The target is a core-binding (CB) domain-containing protein from unclassified Gammaproteobacteria.

Target sequence: MQQTEAAICEGRHFKTVESRKHTLQETIDRYLKFVLPSKKPNSQKDQSKQLKWWERSIGYLSLADVTPAIIAEQRDKLSQGKTPKGNDRTPATVNRYLAILSHLFTLSVKEWGWAYENPVLKVTRLL

Starting minibinder sequence: SLLSPEEEKRIKEYIKKNFGFRNVKFLQSEKDVEKVKDKDLIIAKGFKDEKTDKPYPVMEDKDGNKYNLPYKLFTLYKSLQ

Predicted starting complex, target first:
């Protein structure tokens, strides 16, 4: 039996409301606690640093407010800034920051029900 | 209280100017959180205070009333849910 259009729209509404109940910081904290420990040690170190950067930058936003435009602005800021050692970031490094955020949003949509869609998928990678 | 009168005034003006929210209730203590713990609040807007680097979700109840929760009080509110 297929869902009616009213039921589909109602489902989208509930998921959109849920994304206003959680901040990106809260979602990152969940990822750090329950997802990151299953990864290889070097991945844990790198991805923790990347997620903490996102948390400091835009962690105060609700998941609903983490839009593709805001993510693209942060991508450009990350690309133009320096590492703590004063080095330029490579496009590959910036793309890894996007990749971990994308995985966090995929889990938020598919497993946690905290987000309606993954906004990182709409953001162009650097080449 | 978590915010000085000067901080509260500056942040209240920022919220009004940038989000158009008037009459935002500022939560300052754990006792203030107890008063809203049973409300089903959503995040209307979040921002970071440029001067202090502190984050603030401005939350909203079902009637559209707005509440500014310093992040420490936001995490307390979430823990009571």
């Amino acid at each position: 039996m297929q869902q009616t259009e009213a039921a589909i729209c109602e489902g989208r509404h509930f998921k959109t409301v849920e994304s206003r109940k959680h901040t990106l910081q809260e979602t990152i904290d969940r990822y750090l606690k329950f997802v990151l420990p299953s990864k290889k040690p070097n991945s844990q170190k790198d991805q923790s640093k990347q997620l903490k950067w996102w948390e400091r930058s835009i962690g105060y936003l609700s998941l609903a407010d983490v839009t593709p435009a805001i993510i693209a602005e942060q991508r450009d800021k990350l690309s133009q800034g320096k590492t703590p050692k004063g080095n330029d970031r490579t496009p590959a490094t910036v793309n890894r920051y996007l990749a971990i955020l994308s995985h966090l949003f995929t889990l938020s949509v598919k497993e946690w029900g905290w987000a309606y869609e993954n906004p990182v998928l709409k953001v162009t990678r650097l080449l | 209280s978590l915010l000085s009168p000067e901080e509260e005034k500056r942040i209240k003006e920022y919220i009004k100017k940038n989000f158009g929210f008037r009459n935002v209730k500022f939560l300052q203590s754990e006792k203030d959180v107890e008063k809203v713990k049973d409300k089903d609040l959503i995040i209307a807007k979040g921002f970071k205070d440029e001067k202090t680097d502190k984050p603030y979700p401005v939350m909203e109840d079902k009637d559209g009333n707005k509440y500014n929760l310093p992040y420490k009080l936001f995490t307390l509110y979430k823990s009571l849910q």

All structures and effects described here come from computational prediction, and none rests on a binding measurement.

What happens when the starting binder receives L41Y in a loop, with I43Q and G46I in its first strand? Predicted binding is much weaker. Binder I43 originally shares a backbone hydrogen bond with target R20 and rests against target R20, H22, T23 and S62, while L41 and G46 only graze the target. The mutant cannot be placed reliably. A polar glutamine may suit that snug site poorly, but any of the mutations could contribute.

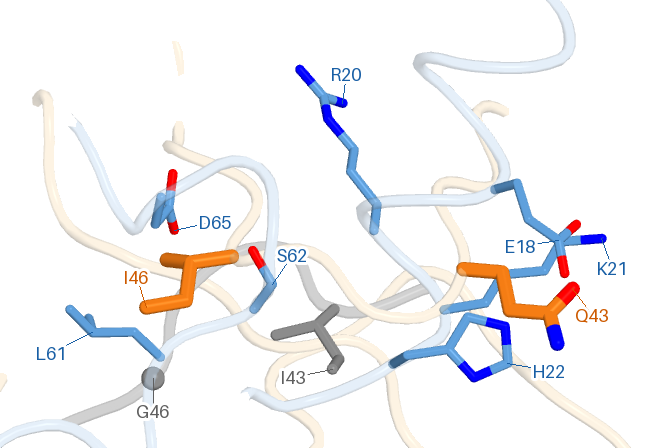
I43Q and G46I overlaid on the earlier pose near target R20, H22, L61 and S62, with old side chains gray, new ones orange and target residues blue. Here and below, any dashes link polar atoms that lie close in one sampled model; some don't hold up in repeat predictions, and the text doesn't count them.

How does K78H, in the binder's third helix, compare with the starting design? It is predicted to diminish binding. The lysine hydrogen-bonds to target H22 and the backbone of target K21, and forms a salt bridge with target E26. With histidine the pose becomes uncertain, probably because this shorter, mostly uncharged side chain cannot serve the same partners.

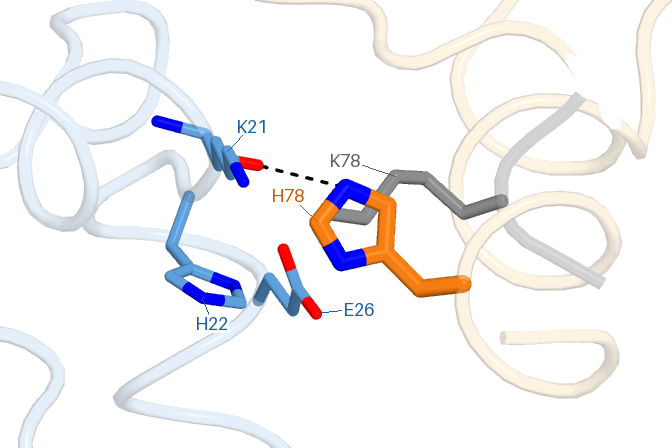
K78H with target K21, H22 and E26.

What is the effect of F47D in the first strand? The mutation is predicted to be strongly deleterious. Binder F47 only brushes target Y60, so direct contacts hardly explain why the mutant has no dependable pose. Replacing an aromatic ring with a small charged group may disturb the binder's own fold.

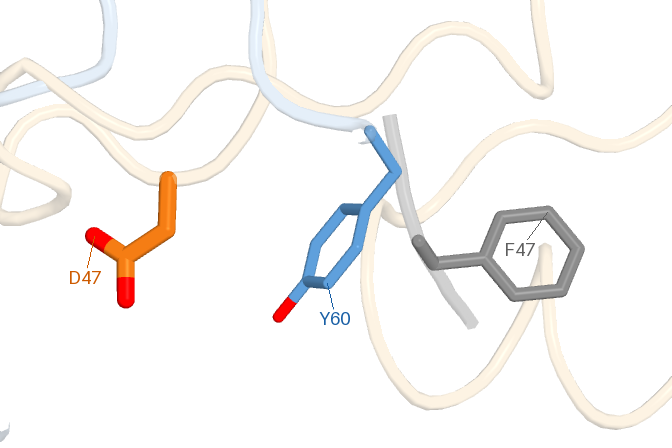
F47D overlaid on the earlier pose near target Y60.

What follows from Y71F in the third helix? Predicted binding is reduced, and the starting design remains the current lead. Binder Y71 hydrogen-bonds to target T23 and lies against target Q25. Phenylalanine keeps the ring but lacks the hydroxyl, which may be why this mutant's placement is uncertain.

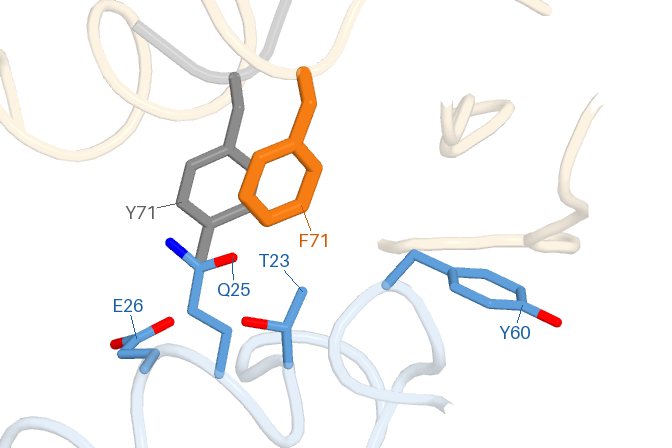
Y71F with target T23, Q25, E26 and Y60.

What if Y71F is paired with K45M in the first strand? Predicted binding is much stronger, and this mutant becomes the current lead. Binder F71 loses the bond to target T23 but stays against target Q25. K45 only grazed target D65, and M45 holds no lasting contact. Elsewhere, binder K54 gains a salt bridge with target E55, and binder P55 settles against target T23 and Q25. Since Y71F alone was unfavorable, K45M appears to make the difference here, though its own contacts do not show how.

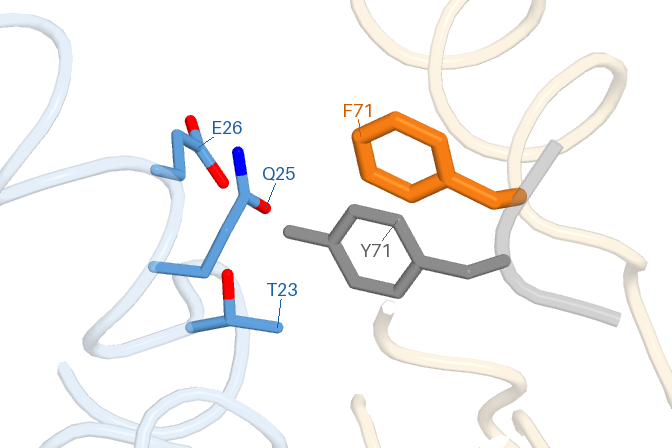
Y71F with target T23, Q25 and E26.

How does the current lead respond to I43A, P57W and K66L, one in each of three strands? Predicted binding drops sharply, leaving no clear pose. Binder P57 and K66 had no persistent target contacts, whereas I43 sat against target R20, H22, T23 and S62. Shrinking it to alanine is a plausible cause, although this mutant does not isolate it.

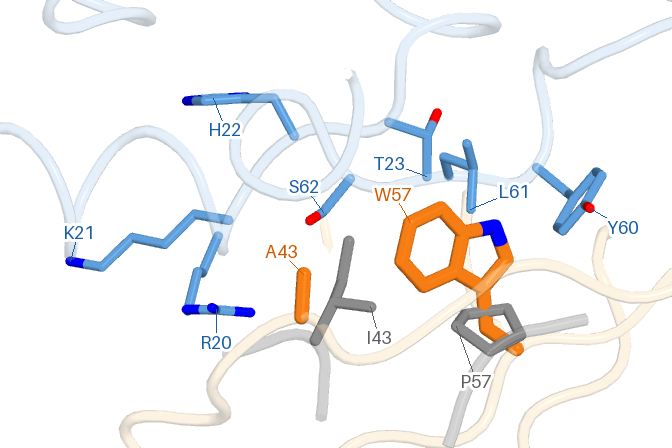
I43A and P57W overlaid on the earlier pose near target R20, T23, Y60 and S62.

What comes of K54E in the second strand, with F71Y and F74L in the third helix? The combination is predicted to diminish binding greatly, and its placement is unresolved. Glutamate puts a like charge where binder K54 paired with target E55, leucine removes the ring that met target T23, and tyrosine restores a hydroxyl beside target Q25. The individual effects cannot be separated.

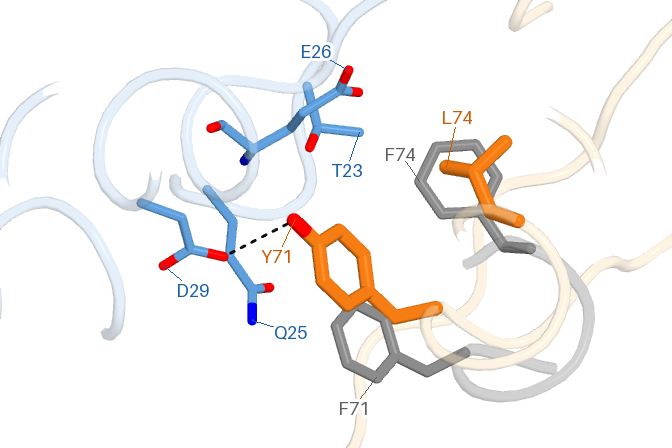
F71Y and F74L with target T23, Q25 and E26.

How do the conservative substitutions D40E in a loop, I43V and F74L fare together? Predicted binding is far weaker. In the current lead, binder D40 forms a salt bridge with target K21, I43 lies by target R20 and S62, and F74 meets target T23. The mutant finds no convincing pose, suggesting that side-chain length and shape matter at one or more of these sites even when charge and hydrophobicity are preserved.

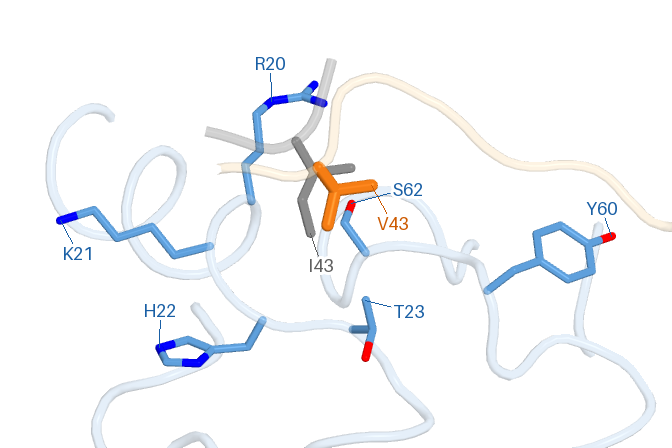
I43V with target R20, H22, T23 and S62.

What about I42T and F47Y in the first strand, combined with K78E? The set is predicted to be highly deleterious, with no trustworthy pose. Threonine shrinks the nonpolar surface that binder I42 offered target R20 and K21, and F47Y adds a hydroxyl at a marginal contact with target Y60. K78E probably turns attraction to target E26 into repulsion, though it need not be the only cause.

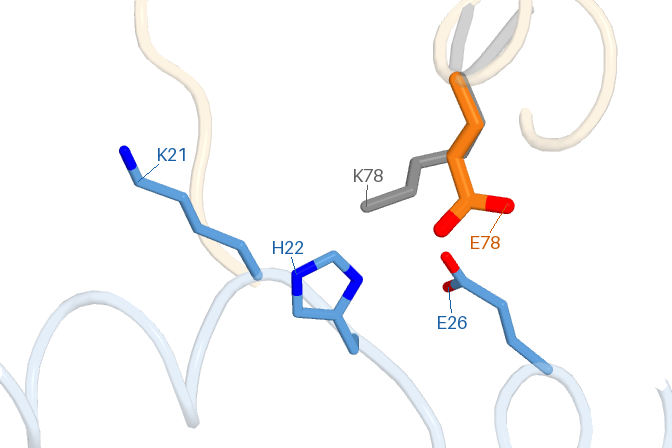
K78E overlaid on the earlier pose near target K21, H22 and E26.

Where do K48W, in the first strand, and F71S leave the design? Predicted binding is greatly reduced, and the binder's position is in doubt. Binder K48 hydrogen-bonded to the backbone of target R56 and lay along target Y60, an arrangement that a rigid tryptophan is unlikely to copy. Serine also removes the ring that met target Q25, so either mutation could matter.

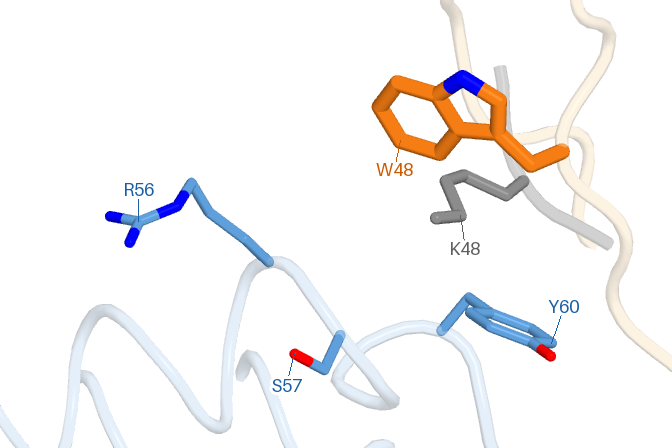
K48W overlaid on the earlier pose near target R56, S57 and Y60.

What results from I42K and I43L, plus P55V in the second strand? Predicted binding is much weaker, and no firm pose emerges. Lysine replaces a hydrophobic contact with a positive charge beside target R20 and K21, which may repel it. Leucine changes the branching at binder position 43, and valine replaces the proline that touched target T23, Q25 and Y60. No single cause is established.

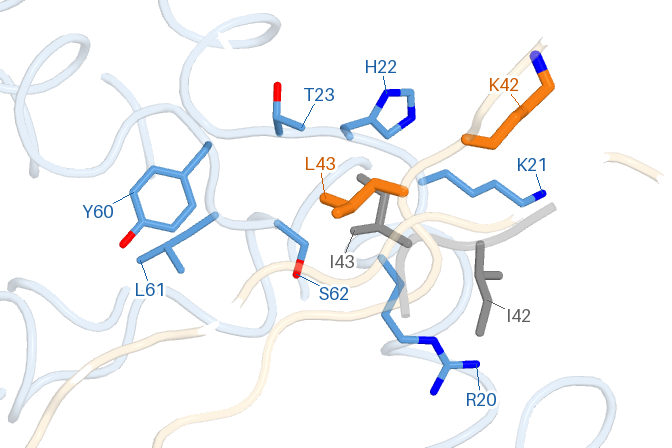
I43L and I42K with target R20, K21, T23 and S62.

What does P57Y do in the second strand? It is predicted to boost binding, and the mutant becomes the current lead. The proline had no stable target contact, but tyrosine reaches target T23 and Y60, plausibly filling unused space with its broad ring. The binder's I43 and A44 also gain hydrogen bonds from their backbones to target R20. These gains apparently outweigh the loss of I43's contacts with target H22 and T23, and of the salt bridge between binder K54 and target E55.

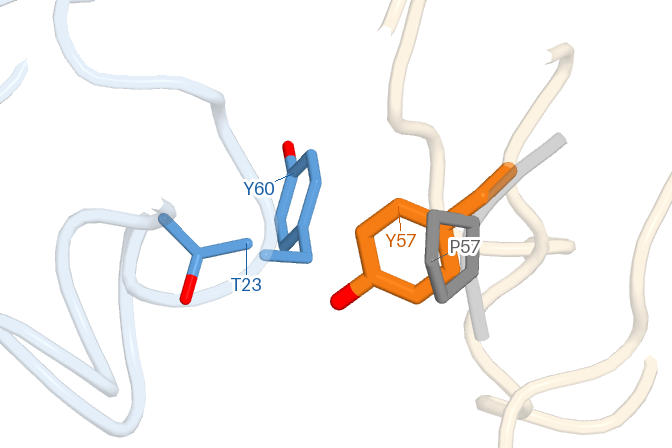
P57Y with target T23 and Y60.

How does G46A in the first strand affect the current lead? Predicted binding is essentially unchanged, and the mutation is not kept. Glycine only skimmed target Y60 and L61, while alanine's methyl group rests on Y60. However, binder K48 loses its hydrogen bond to the backbone of target R56, so the two changes may cancel.

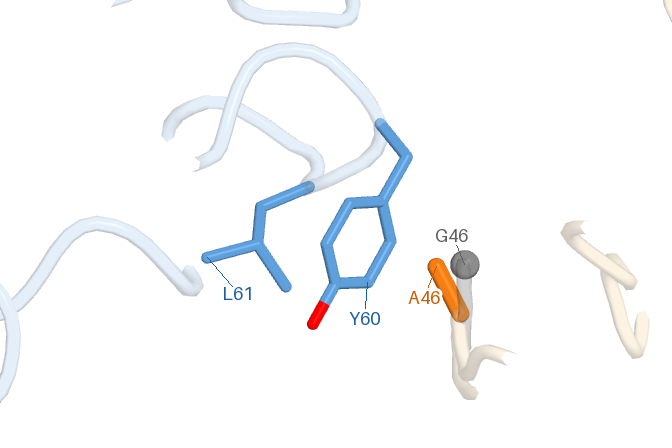
G46A with target Y60 and L61.

What happens with F74I and K78M together in the third helix? They are predicted to reduce binding severely, and the mutant has no well-defined placement. Isoleucine removes the aromatic face against target T23. Methionine is roughly as long as lysine, but can neither pair with target E26 nor donate a side-chain hydrogen bond to the backbone of target K21. Both losses may contribute.

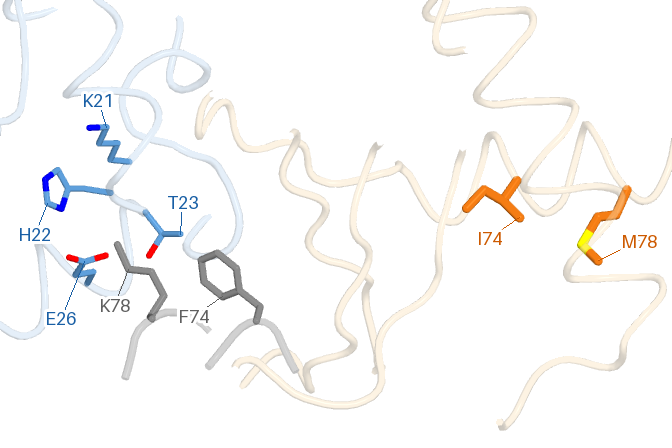
K78M and F74I overlaid on the earlier pose near target K21, T23 and E26.

What is the effect of M45K, which restores the starting residue? Predicted binding is improved, making this mutant the current lead. Binder M45 made only glancing contact with target D65, whereas lysine now forms a salt bridge with it. That bridge was absent from the starting design, so the value of this lysine seems to depend on its surroundings, which now include binder F71 and Y57.

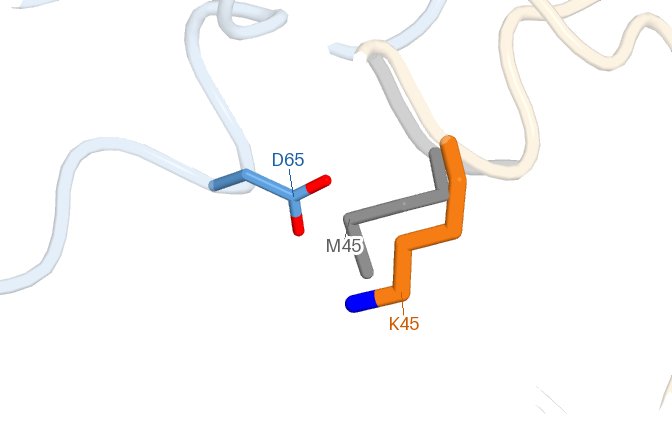
M45K with target D65.

How does K78A fare on its own? It is predicted to be strongly deleterious. The lysine's salt bridge with target E26 and hydrogen bond to the backbone of target K21 both disappear, and alanine makes no lasting contact in their place. Together with K78H, this suggests that the site needs both reach and positive charge.

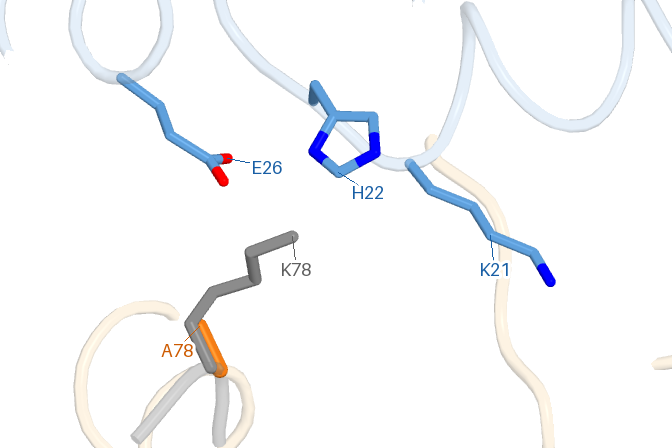
K78A with target K21, H22 and E26.

What do K45I and F71N do as a pair? Predicted binding falls steeply, and the pose becomes unreliable. Isoleucine cannot keep the salt bridge to target D65, and asparagine replaces a ring that by now only brushes target Q25. The lost charge pair may matter, but methionine was tolerated at position 45, so isoleucine's branched shape or the missing ring could also be involved.

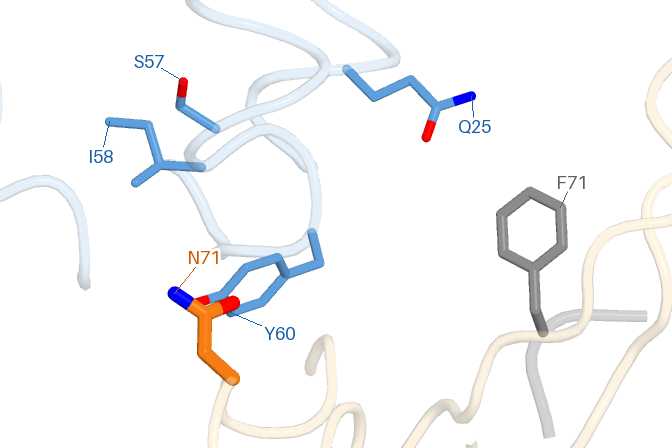
F71N overlaid on the earlier pose near target Q25, I58 and Y60.

What follows when F71Y, F74Y and L76Y place three tyrosines in the third helix? The combination is predicted to be beneficial and becomes the current lead. Binder Y71 turns a faint contact with target Q25 into a hydrogen bond. Y74 keeps the contact with target T23 and also lies against target E26, hydrogen-bonding to it. Position 76 has no consistent target contact before or after. The new hydrogen bonds are a likely explanation, though no mutation is tested separately.

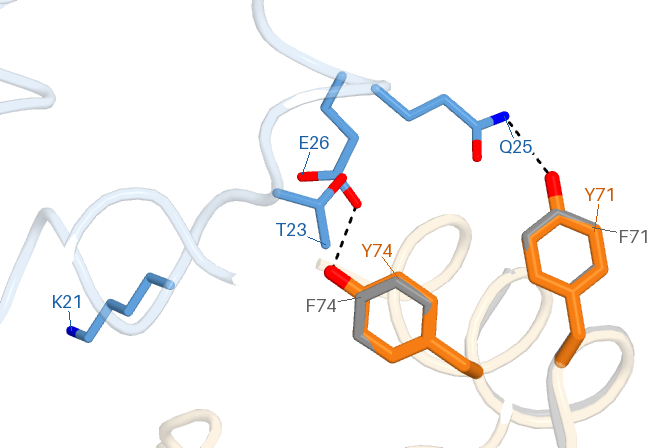
F74Y and F71Y with target T23, Q25 and E26.

What does I43A do by itself? Predicted binding is far weaker, with no dependable pose, so the current lead stands. Binder I43 shares a backbone hydrogen bond with target R20 and fits against target R20 and S62. Alanine could make the same backbone bond, so the larger side chain probably helps hold the strand in place.

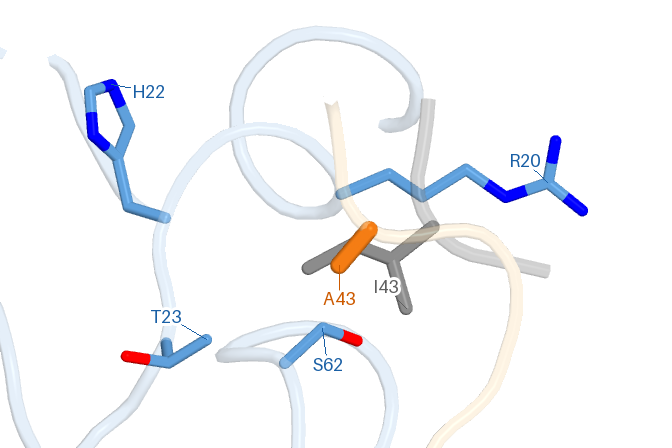
I43A with target R20, H22, T23 and S62.

The best design overall carries P57Y, F74Y and L76Y, with positions 45 and 71 back at their starting residues. Its modelled interface is confident, and its predicted binding is much stronger than that of the starting design.

Final sequence: SLLSPEEEKRIKEYIKKNFGFRNVKFLQSEKDVEKVKDKDLIIAKGFKDEKTDKPYYVMEDKDGNKYNLPYKLYTYYKSLQ

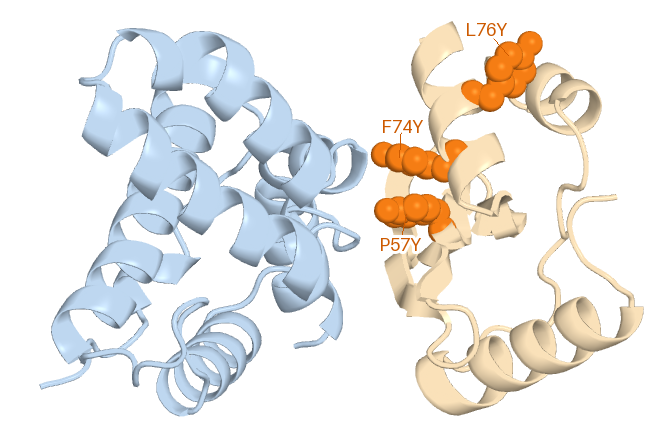
The whole final complex, with the target pale blue, the binder pale orange and side chains that differ from the start shown as orange spheres.

For this target, the predictions favor a binder strand with hydrophobic I42 and I43 against target R20, K21 and S62, anchored by a backbone hydrogen bond to R20. Around it they favor complementary charges: binder D40 for target K21, and binder K78 for target E26 and the K21 backbone. Binder K48 reaches the backbone of target R56, while K45 helps in some backgrounds, apparently through target D65. Tyrosine suits binder position 57, against target T23 and Y60, and positions 71 and 74, where it can hydrogen-bond to target Q25 and E26.

The predictions most clearly disfavor shrinking I43, replacing K78 and putting aspartate at binder position 47. Polar residues at 42 and nonaromatic residues at 71 or 74 also appear unfavorable, although these were tested only alongside other mutations.